The target is a DUF6876 domain-containing protein from unclassified Candidatus Gastranaerophilales, possibly a single domain of it: MLSYLDVLDIYNRNHGTTQYFKRPYNGNLLYTDGIMDFQKSLEAFWIVDNVISYMPKILERFRKYESTYYTIEIVLNKEYSGYMEVYAEDYNDNSDFDEHITIIKQEIPFIDLPYNEEEELTSYKMYLRILSYEKEQFVLLLPTED

The starting design is a minibinder of 74 residues: MLTYEEVKNMTKEELKELAKEVLEKVLKKKGIKEEDVTYELSKFRDMDYAYIGVELRNKKTGQYRTFRAPIAKV

Predicted complex (target, then binder):
Amino acid sequence: MLSYLDVLDIYNRNHGTTQYFKRPYNGNLLYTDGIMDFQKSLEAFWIVDNVISYMPKILERFRKYESTYYTIEIVLNKEYSGYMEVYAEDYNDNSDFDEHITIIKQEIPFIDLPYNEEEELTSYKMYLRILSYEKEQFVLLLPTED
Amino acid sequence: MLTYEEVKNMTKEELKELAKEVLEKVLKKKGIKEEDVTYELSKFRDMDYAYIGVELRNKKTGQYRTFRAPIAKV
Repeated sequence: MLSYLDVLDIYNRNHGTTQYFKRPYNGNLLYTDGIMDFQKSLEAFWIVDNVISYMPKILERFRKYESTYYTIEIVLNKEYSGYMEVYAEDYNDNSDFDEHITIIKQEIPFIDLPYNEEEELTSYKMYLRILSYEKEQFVLLLPTED
Repeated sequence: MLTYEEVKNMTKEELKELAKEVLEKVLKKKGIKEEDVTYELSKFRDMDYAYIGVELRNKKTGQYRTFRAPIAKV
């Protein structure tokens, strides 16, 4: 298994994309060079598959509120147990903190991603943003590509 | 805001106190009475920031509300 520092290197070597990828038979989710690098390097192809499974709720929220930007977060503890969450952020408060509006939170009994021993919990973030309103297409990307 | 090194060097007691300060700010700003909720406090980081996380659960409705406060830039 790669180390947590190796994952940070994946983020740091991906600052934009040259193309978009998609799974067969799915037209609503595209993903970047950075996401492809992440899933291949970590053998974490389940991440894109999980996001695809979340797209119906994401599209429902997009249609209702015109929400065009979401965060995907994977959190794990030292036992490699945790969750994958889709949330929107509420910035209306102008405060020292943000409220997260959870769209989906999926418990995952075993997350095969590196754990950062310097913290109690390890967090990996990805962003999901609108690419085409007409096609209702979103792109999944690394924070460093945004 | 603290530096990440300062956060890493905080004792468990100092971290608990900081987390309680964040909780109090959230409760005050959102008009939530502490007696009406249970809470979970956590500390974590991403590539940009270390955070205090606050998860509140309303005792009567079971509704969750989740908040994140950056406390240091990594």

The site is largely acidic and has two main parts. One is the target's loop and strand from Glu118 to Lys125, met by the binder's first strand. The other runs from Asp93 to His100, where the binder's third strand pairs with the target backbone and its second helix covers the target's Phe97. Every structure and binding outcome described here comes from computation, not experiment. Each trial mutates the best binder so far, called the parent sequence, and is compared with it.

Trial 1 makes F44I in the binder's first strand, where Phe44 rests on the target's Leu121. The prediction flags a possible large gain in affinity, and the variant becomes the parent sequence. Ile44 touches the target's Val75 and Ser123 as well as Leu121. Its neighbors Lys43 and Arg45 gain backbone hydrogen bonds to Leu121, and Lys43 another to Glu120, although the binder's second helix loses contact with the target's Ser95 and Asp93. Isoleucine favors strands and is less bulky than phenylalanine, so it probably lets the backbones come close enough to pair.

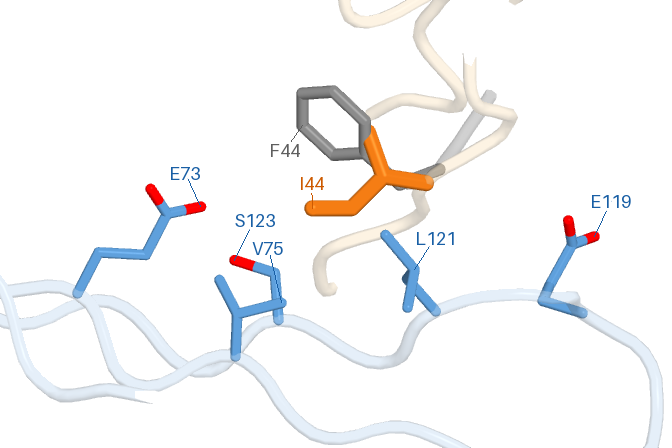
F44I beside the target's Val75, Leu121 and Ser123, with the old side chain gray, the new one orange and target residues blue. These views use one predicted model apiece and draw its polar contacts as dashes; the description keeps to bonds found in a majority of the models.

Trial 2 combines K25E, K29G, S42N and M47L. Lys25 forms a salt bridge with the target's Asp96, Lys29 lies against Phe97, Ser42 grazes Glu120 and Leu121, and Met47 rests on Tyr11 and Thr144. The mutations leave the binder's predicted hold much looser, and are dropped. No reliable pose emerges. Placing glutamate opposite Asp96 and glycine in a helix are both plausible causes.

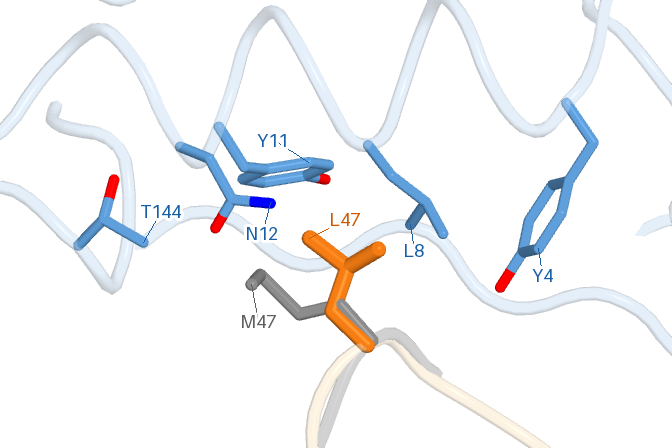
M47L near the target's Leu8, Tyr11 and Thr144.

Trial 3 tests D46N in a binder loop, where Asp46 contacts the target's Ser123 and pairs with the charge of Lys125. Were the binder to adopt it, the expected result would be a large loss of binding, so Asp46 stays. Asn46 still touches Ser123 but loses Lys125. Since the two side chains are nearly the same shape, the negative charge is probably what matters.

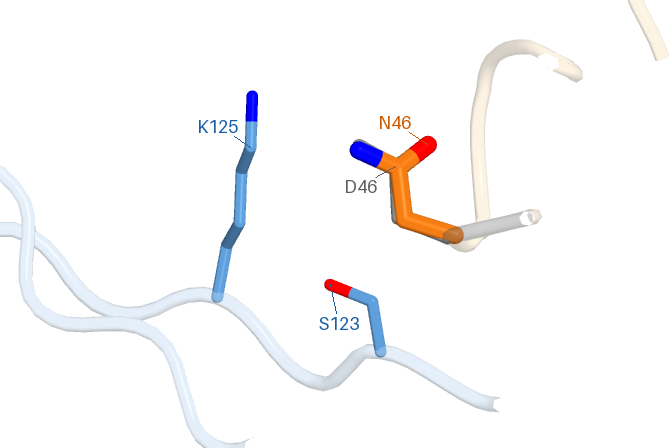
D46N with the target's Ser123 and Lys125.

Trial 4 introduces L2F, K43F, A50V and T66S. Leu2 and Ala50 have no lasting target contact. Lys43 adds a salt bridge with the target's Glu119 to its backbone bonds, while Thr66 pairs with the backbone of His100 and leans on that residue. The set is flagged as a possible affinity gain, and joins F44I in the parent sequence.

Val50 now lies against the target's Glu119, and the binder's Tyr64 gains a hydrogen bond to Lys105. Phe43 and Ser66 keep their backbone bonds but give up the other contacts, and Phe2 stays clear of the target. The binder's Tyr4, Lys30 and Ile44 lose the target's Glu119, Phe97 and Val75, respectively. The new contacts may outweigh these losses, but no single mutation can be credited.

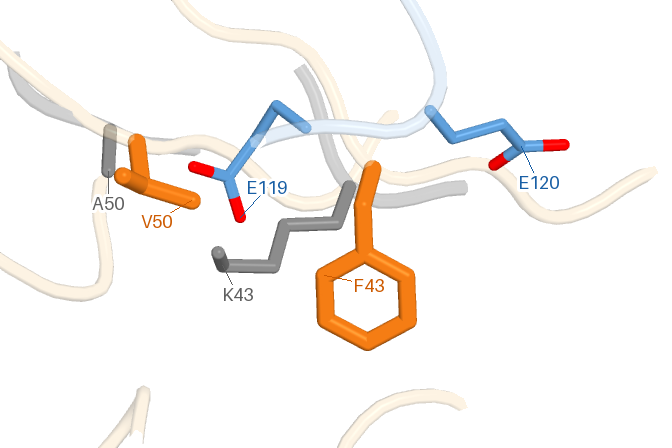
K43F and A50V near the target's Glu119 and Glu120.

Trial 5 combines K8I, Y64V, S66G and R68H. Lys8 only brushes the target's Glu118, Tyr64 bonds to Lys105, and Ser66 pairs with His100. Arg68 forms a salt bridge with the target's Glu73, hydrogen bonds to Tyr83 and the Asp98 backbone, and lies on His100, close to the like charge of Lys125. The modelled hold becomes far weaker, and the parent sequence stands. The variant has no dependable pose, perhaps because so much of the third strand changes at once.

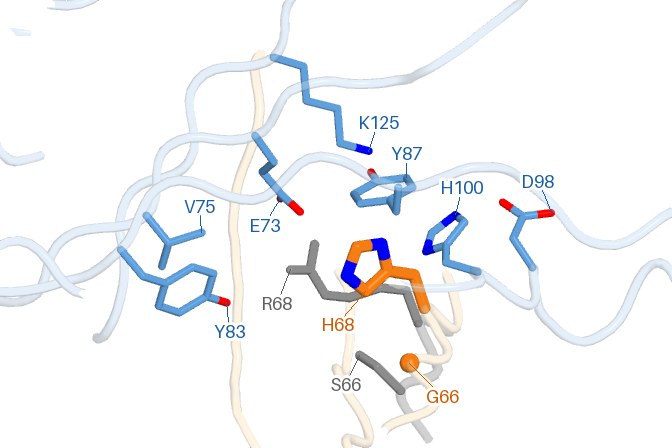
R68H and S66G near the target's Glu73, Tyr83, Asp98 and His100.

Trial 6 makes K29L, F43K, R45H and Y64F. Lys29 covers the target's Phe97, Phe43 bonds through its backbone to Glu120 and Leu121, and Tyr64 reaches Lys105. Arg45 forms salt bridges with the target's Glu118 and Glu119 and pairs with Leu121 and Ser123. Adopting these mutations would bring a large predicted loss of binding, so none is kept.

Leu29 remains on Phe97, and Lys43 recovers its salt bridge but loses its backbone bonds. His45 keeps the strand pairing and reaches the target's Tyr4, yet forms no salt bridges. Phe64, lacking a hydroxyl, lets go of Lys105. The lost polar contacts may together explain the decline.

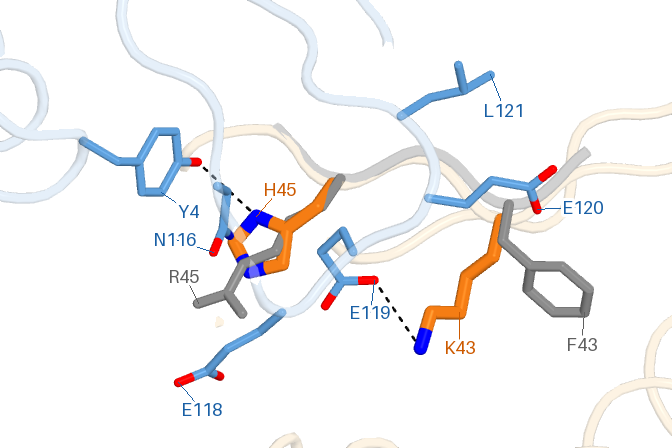
R45H and F43K near the target's Tyr4, Glu118, Glu119 and Leu121.

Trial 7 tests P70T in the third strand, where Pro70 scarcely meets the target's Asp96. The prediction suggests essentially unchanged affinity, and the parent sequence keeps proline. Thr70 makes no lasting contact. Several contacts shift elsewhere, with the binder's Lys30 gaining the target's Phe97 as Ala69 loses it, but position 70 itself seems to contribute little.

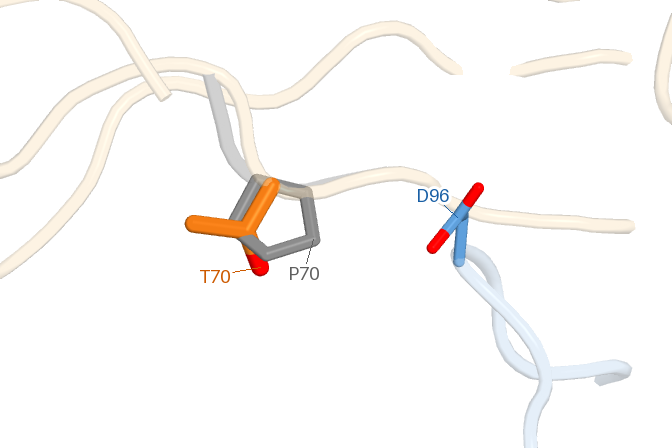
P70T beside the target's Asp96.

Trial 8 brings together Y4W, I44N, M47P and F67Y. The binder's Tyr4 hydrogen bonds to the target's Glu118, Ile44 sits on Leu121, Met47 on Tyr11 and Thr144, and Phe67 on Phe97 and Glu99. These mutations greatly loosen the computed hold and are discarded. The complex cannot be placed with confidence, possibly because several nonpolar contacts are disturbed together.

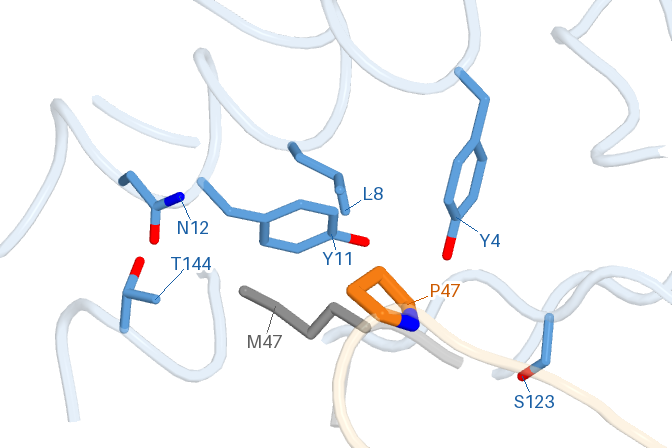
M47P near the target's Leu8, Tyr11 and Thr144.

Trial 9 makes S42Y, F43T, V50E and F67K. Ser42 and Phe43 lie along the target's Glu120 and Leu121, Val50 touches Glu119, and Phe67 covers Phe97 and Glu99. With these changes the binder would be expected to bind far less well, and they are not retained. No convincing pose is found. Glu50 would face a like charge and Lys67 would remove an aromatic contact, either of which could be costly.

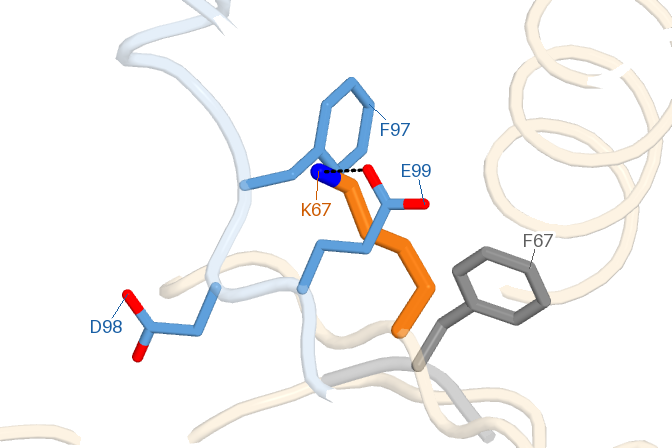
F67K with the target's Phe97, Asp98 and Glu99.

Trial 10 combines K30R, I44V, V50I and A69G. Lys30 forms a salt bridge with the target's Glu99, while Ile44, Val50 and Ala69 rest on Leu121, Glu119 and Phe97, respectively. The prediction flags a possible large affinity loss, leaving the parent sequence in place. Arg30 bonds to the Phe97 backbone instead, Val44 and Ile50 lose steady contact, and Gly69 hardly reaches Phe97. The binder's Lys25 also loses the target's Asp96. Each substitution is modest, but together they appear to spoil a close fit.

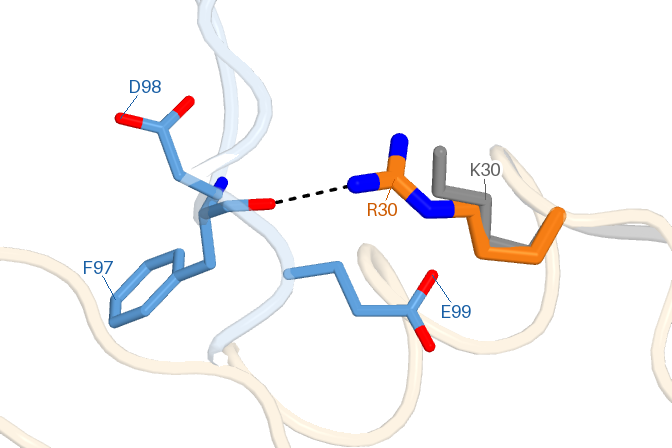
K30R near the target's Phe97, Asp98 and Glu99.

Trial 11 tests I44N alone, replacing the side chain that sits on the target's Leu121. It leaves the predicted hold looser, so Ile44 stays. Asn44 has no stable contact, and the binder's Phe43 loses its backbone bonds to the target's Glu120 and Leu121. Together with trial 1, this suggests that a nonpolar side chain of the right shape at position 44 supports the adjacent strand pairing.

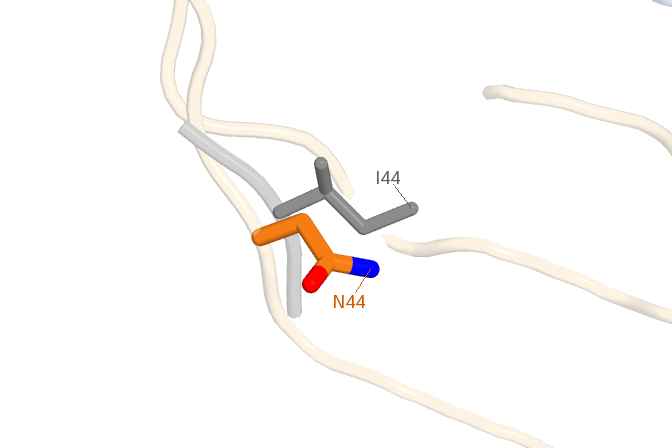
I44N, with no target residue close enough to be drawn.

Trial 12 introduces K25T, D46V, E55R and R68I. The original residues form salt bridges with the target's Asp96, Lys125, Lys105 and Glu73, respectively. Were the binder to take on all four, a large loss of binding would be predicted, and the set is dropped. No trustworthy pose remains. Each mutation removes or reverses a complementary charge, and trial 3 already points to the cost of doing so at position 46.

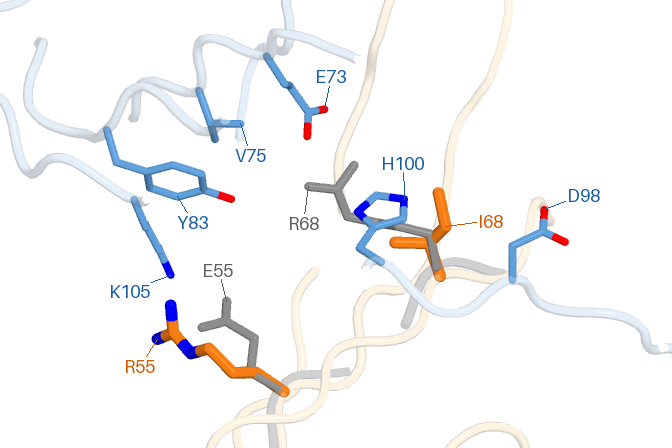
R68I and E55R near the target's Glu73, Tyr83, His100 and Lys105.

Trial 13 makes S42Q, S66D, F67H and R68A. Ser42 lightly touches the target's Glu120 and Leu121, while Ser66, Phe67 and Arg68 run along Phe97 to His100, with Arg68 extending to Glu73 and Tyr83. The calculation points to a possible steep fall in affinity, and the parent sequence is unchanged. The binder's position is uncertain. Shifting this strand toward negative charge probably suits the acidic surface poorly.

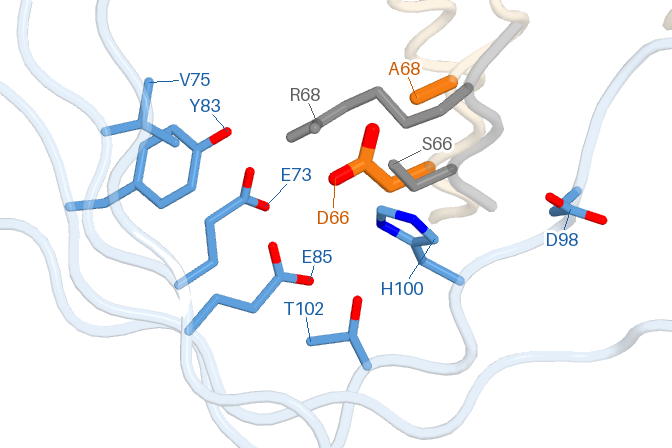
R68A and S66D near the target's Glu73, Tyr83, Asp98 and His100.

Trial 14 tests K29Y in the second helix, where Lys29 lies against the target's Phe97. The mutation weakens the modelled hold and is not kept. Tyr29 still covers Phe97 and adds a contact with the target's Asn94, so the contacts do not explain the result. Losing a positive charge near an acidic loop may contribute.

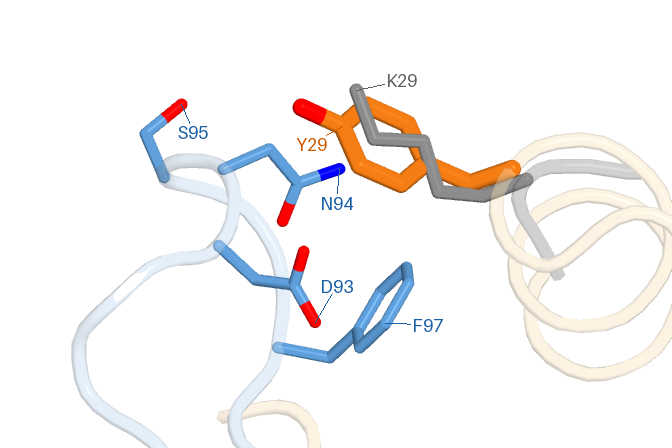
K29Y with the target's Asp93, Asn94, Ser95 and Phe97.

Trial 15 makes A69I, where the methyl group of Ala69 meets the target's Phe97. Taking it on would cause a large predicted loss of binding, so alanine stays. The variant yields no reliable pose. The binder's Val26, Lys29 and Phe67 also surround Phe97, and there is probably no room for a larger, branched side chain.

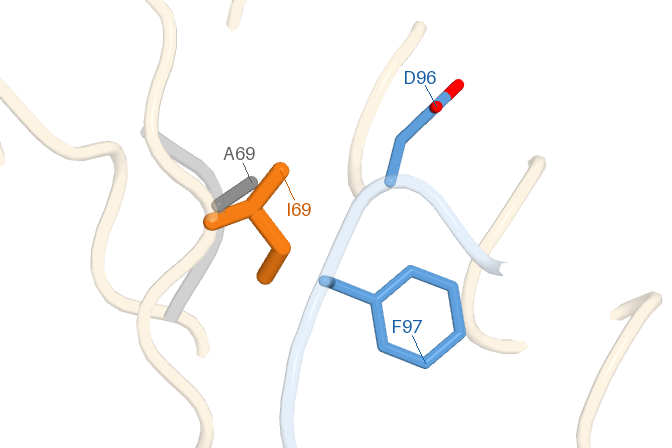
A69I beside the target's Asp96 and Phe97.

Trial 16 tests R68H alone, at the residue that engages the target's Glu73, Tyr83, Asp98 and His100. It is flagged as a possible large loss of affinity, and Arg68 is retained. His68 preserves the Asp98 backbone bond and the contact with His100, but loses Glu73 and Tyr83. The binder's Tyr51 also loses a hydrogen bond to the target's Lys125. Histidine is shorter and mostly uncharged, which suggests that arginine's reach and charge are needed despite the nearby Lys125.

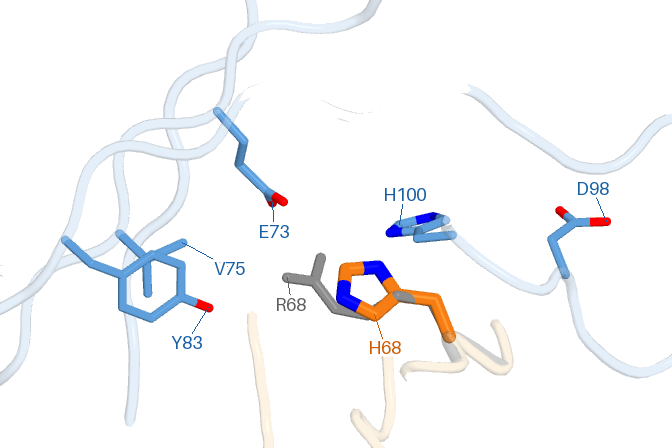
R68H with the target's Glu73, Tyr83, Asp98 and His100.

Trial 17 combines K29M, V50I, Y64F and F67L. Lys29 and Phe67 flank the target's Phe97, Val50 touches Glu119, and Tyr64 bonds to Lys105. The expected hold is much looser, and the mutations are set aside. No pose is well defined, so the cause is unclear, though the set removes a charge, a hydroxyl and an aromatic ring from the interface.

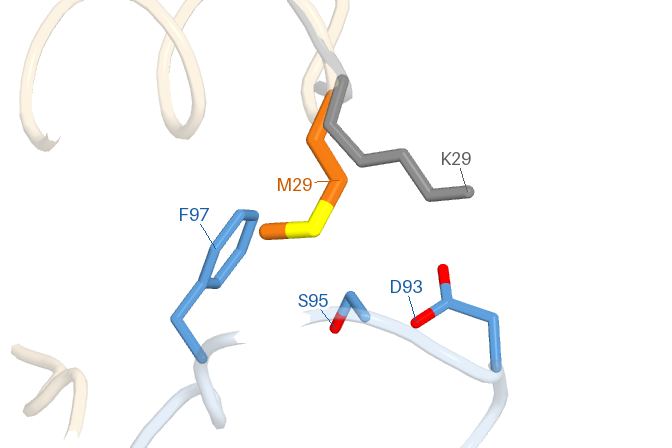
K29M near the target's Asp93, Ser95 and Phe97.

Trial 18 makes F43P, E55R, R68T and A69G. Phe43 pairs with the target's Leu121, Glu55 and Arg68 form salt bridges with Lys105 and Glu73, and Ala69 touches Phe97. A binder carrying these would be predicted to bind far more weakly, so the parent sequence stands. The variant has no credible pose. Proline lacks the amide hydrogen used in strand pairing, and the loss of Arg68 may be enough by itself.

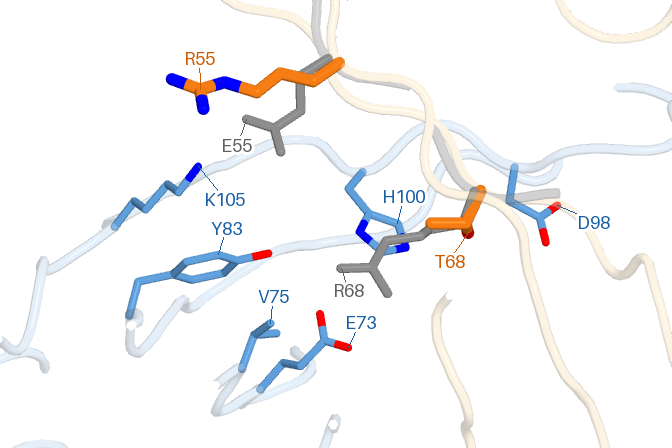
R68T and E55R near the target's Glu73, Tyr83, His100 and Lys105.

Trial 19 tests Y4A in the first helix, where the binder's Tyr4 hydrogen bonds to the target's Glu118. The prediction indicates essentially no change in affinity, and the parent sequence keeps tyrosine. Ala4 makes no lasting contact, while the binder's Arg45 settles against Glu118. The hydrogen bond seems dispensable, perhaps because Arg45 already engages that glutamate.

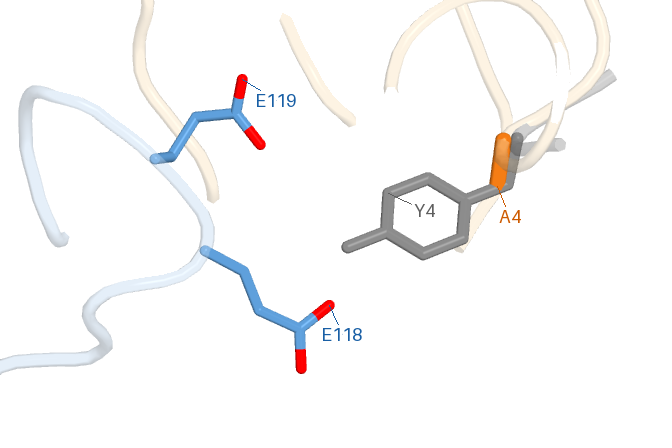
Y4A near the target's Glu118 and Glu119.

The best design overall is that of trial 4, carrying L2F, K43F, F44I, A50V and T66S. It has a confidently modelled interface and is predicted to bind far better than the starting design: MFTYEEVKNMTKEELKELAKEVLEKVLKKKGIKEEDVTYELSFIRDMDYVYIGVELRNKKTGQYRSFRAPIAKV

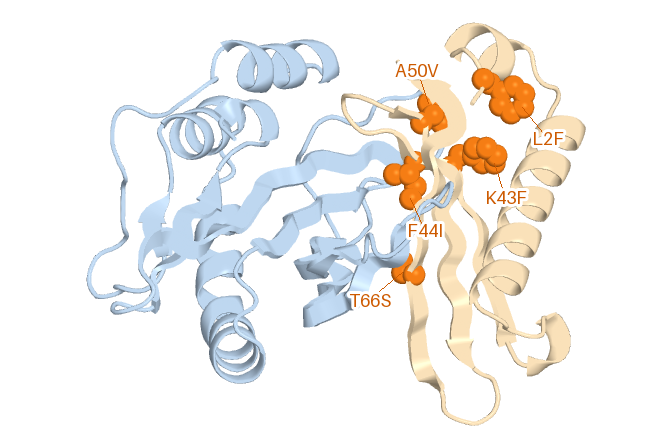
The final complex, with the target pale blue, the binder pale orange and side chains that differ from the start shown as orange spheres.

Against this target, the predictions favor a binder that pairs backbone with both parts of the site, using positions 43 and 45 along the target's Glu120 to Ser123, and positions 66 and 68 along Asp98 to His100. Single mutations give the clearest guidance on side chains. The binder does best with isoleucine at 44 against the target's Leu121, a negative charge at 46 for Lys125, arginine at 68 for Glu73 and Tyr83, and a small alanine at 69 against Phe97. Lysine is also preferred to tyrosine at 29.

Evidence from combined mutations is less certain, but supports keeping the binder's Phe67, Met47 and Val50 for packing, Lys25, Lys30 and Arg45 opposite the target's acidic residues, and Glu55 and Tyr64 opposite its Lys105. Binder positions 4 and 70 each tolerate the substitution tried. The predictions disfavor removing the charges at 46 and 68, placing phenylalanine or a polar residue such as asparagine at 44, and crowding the target's Phe97 from position 69.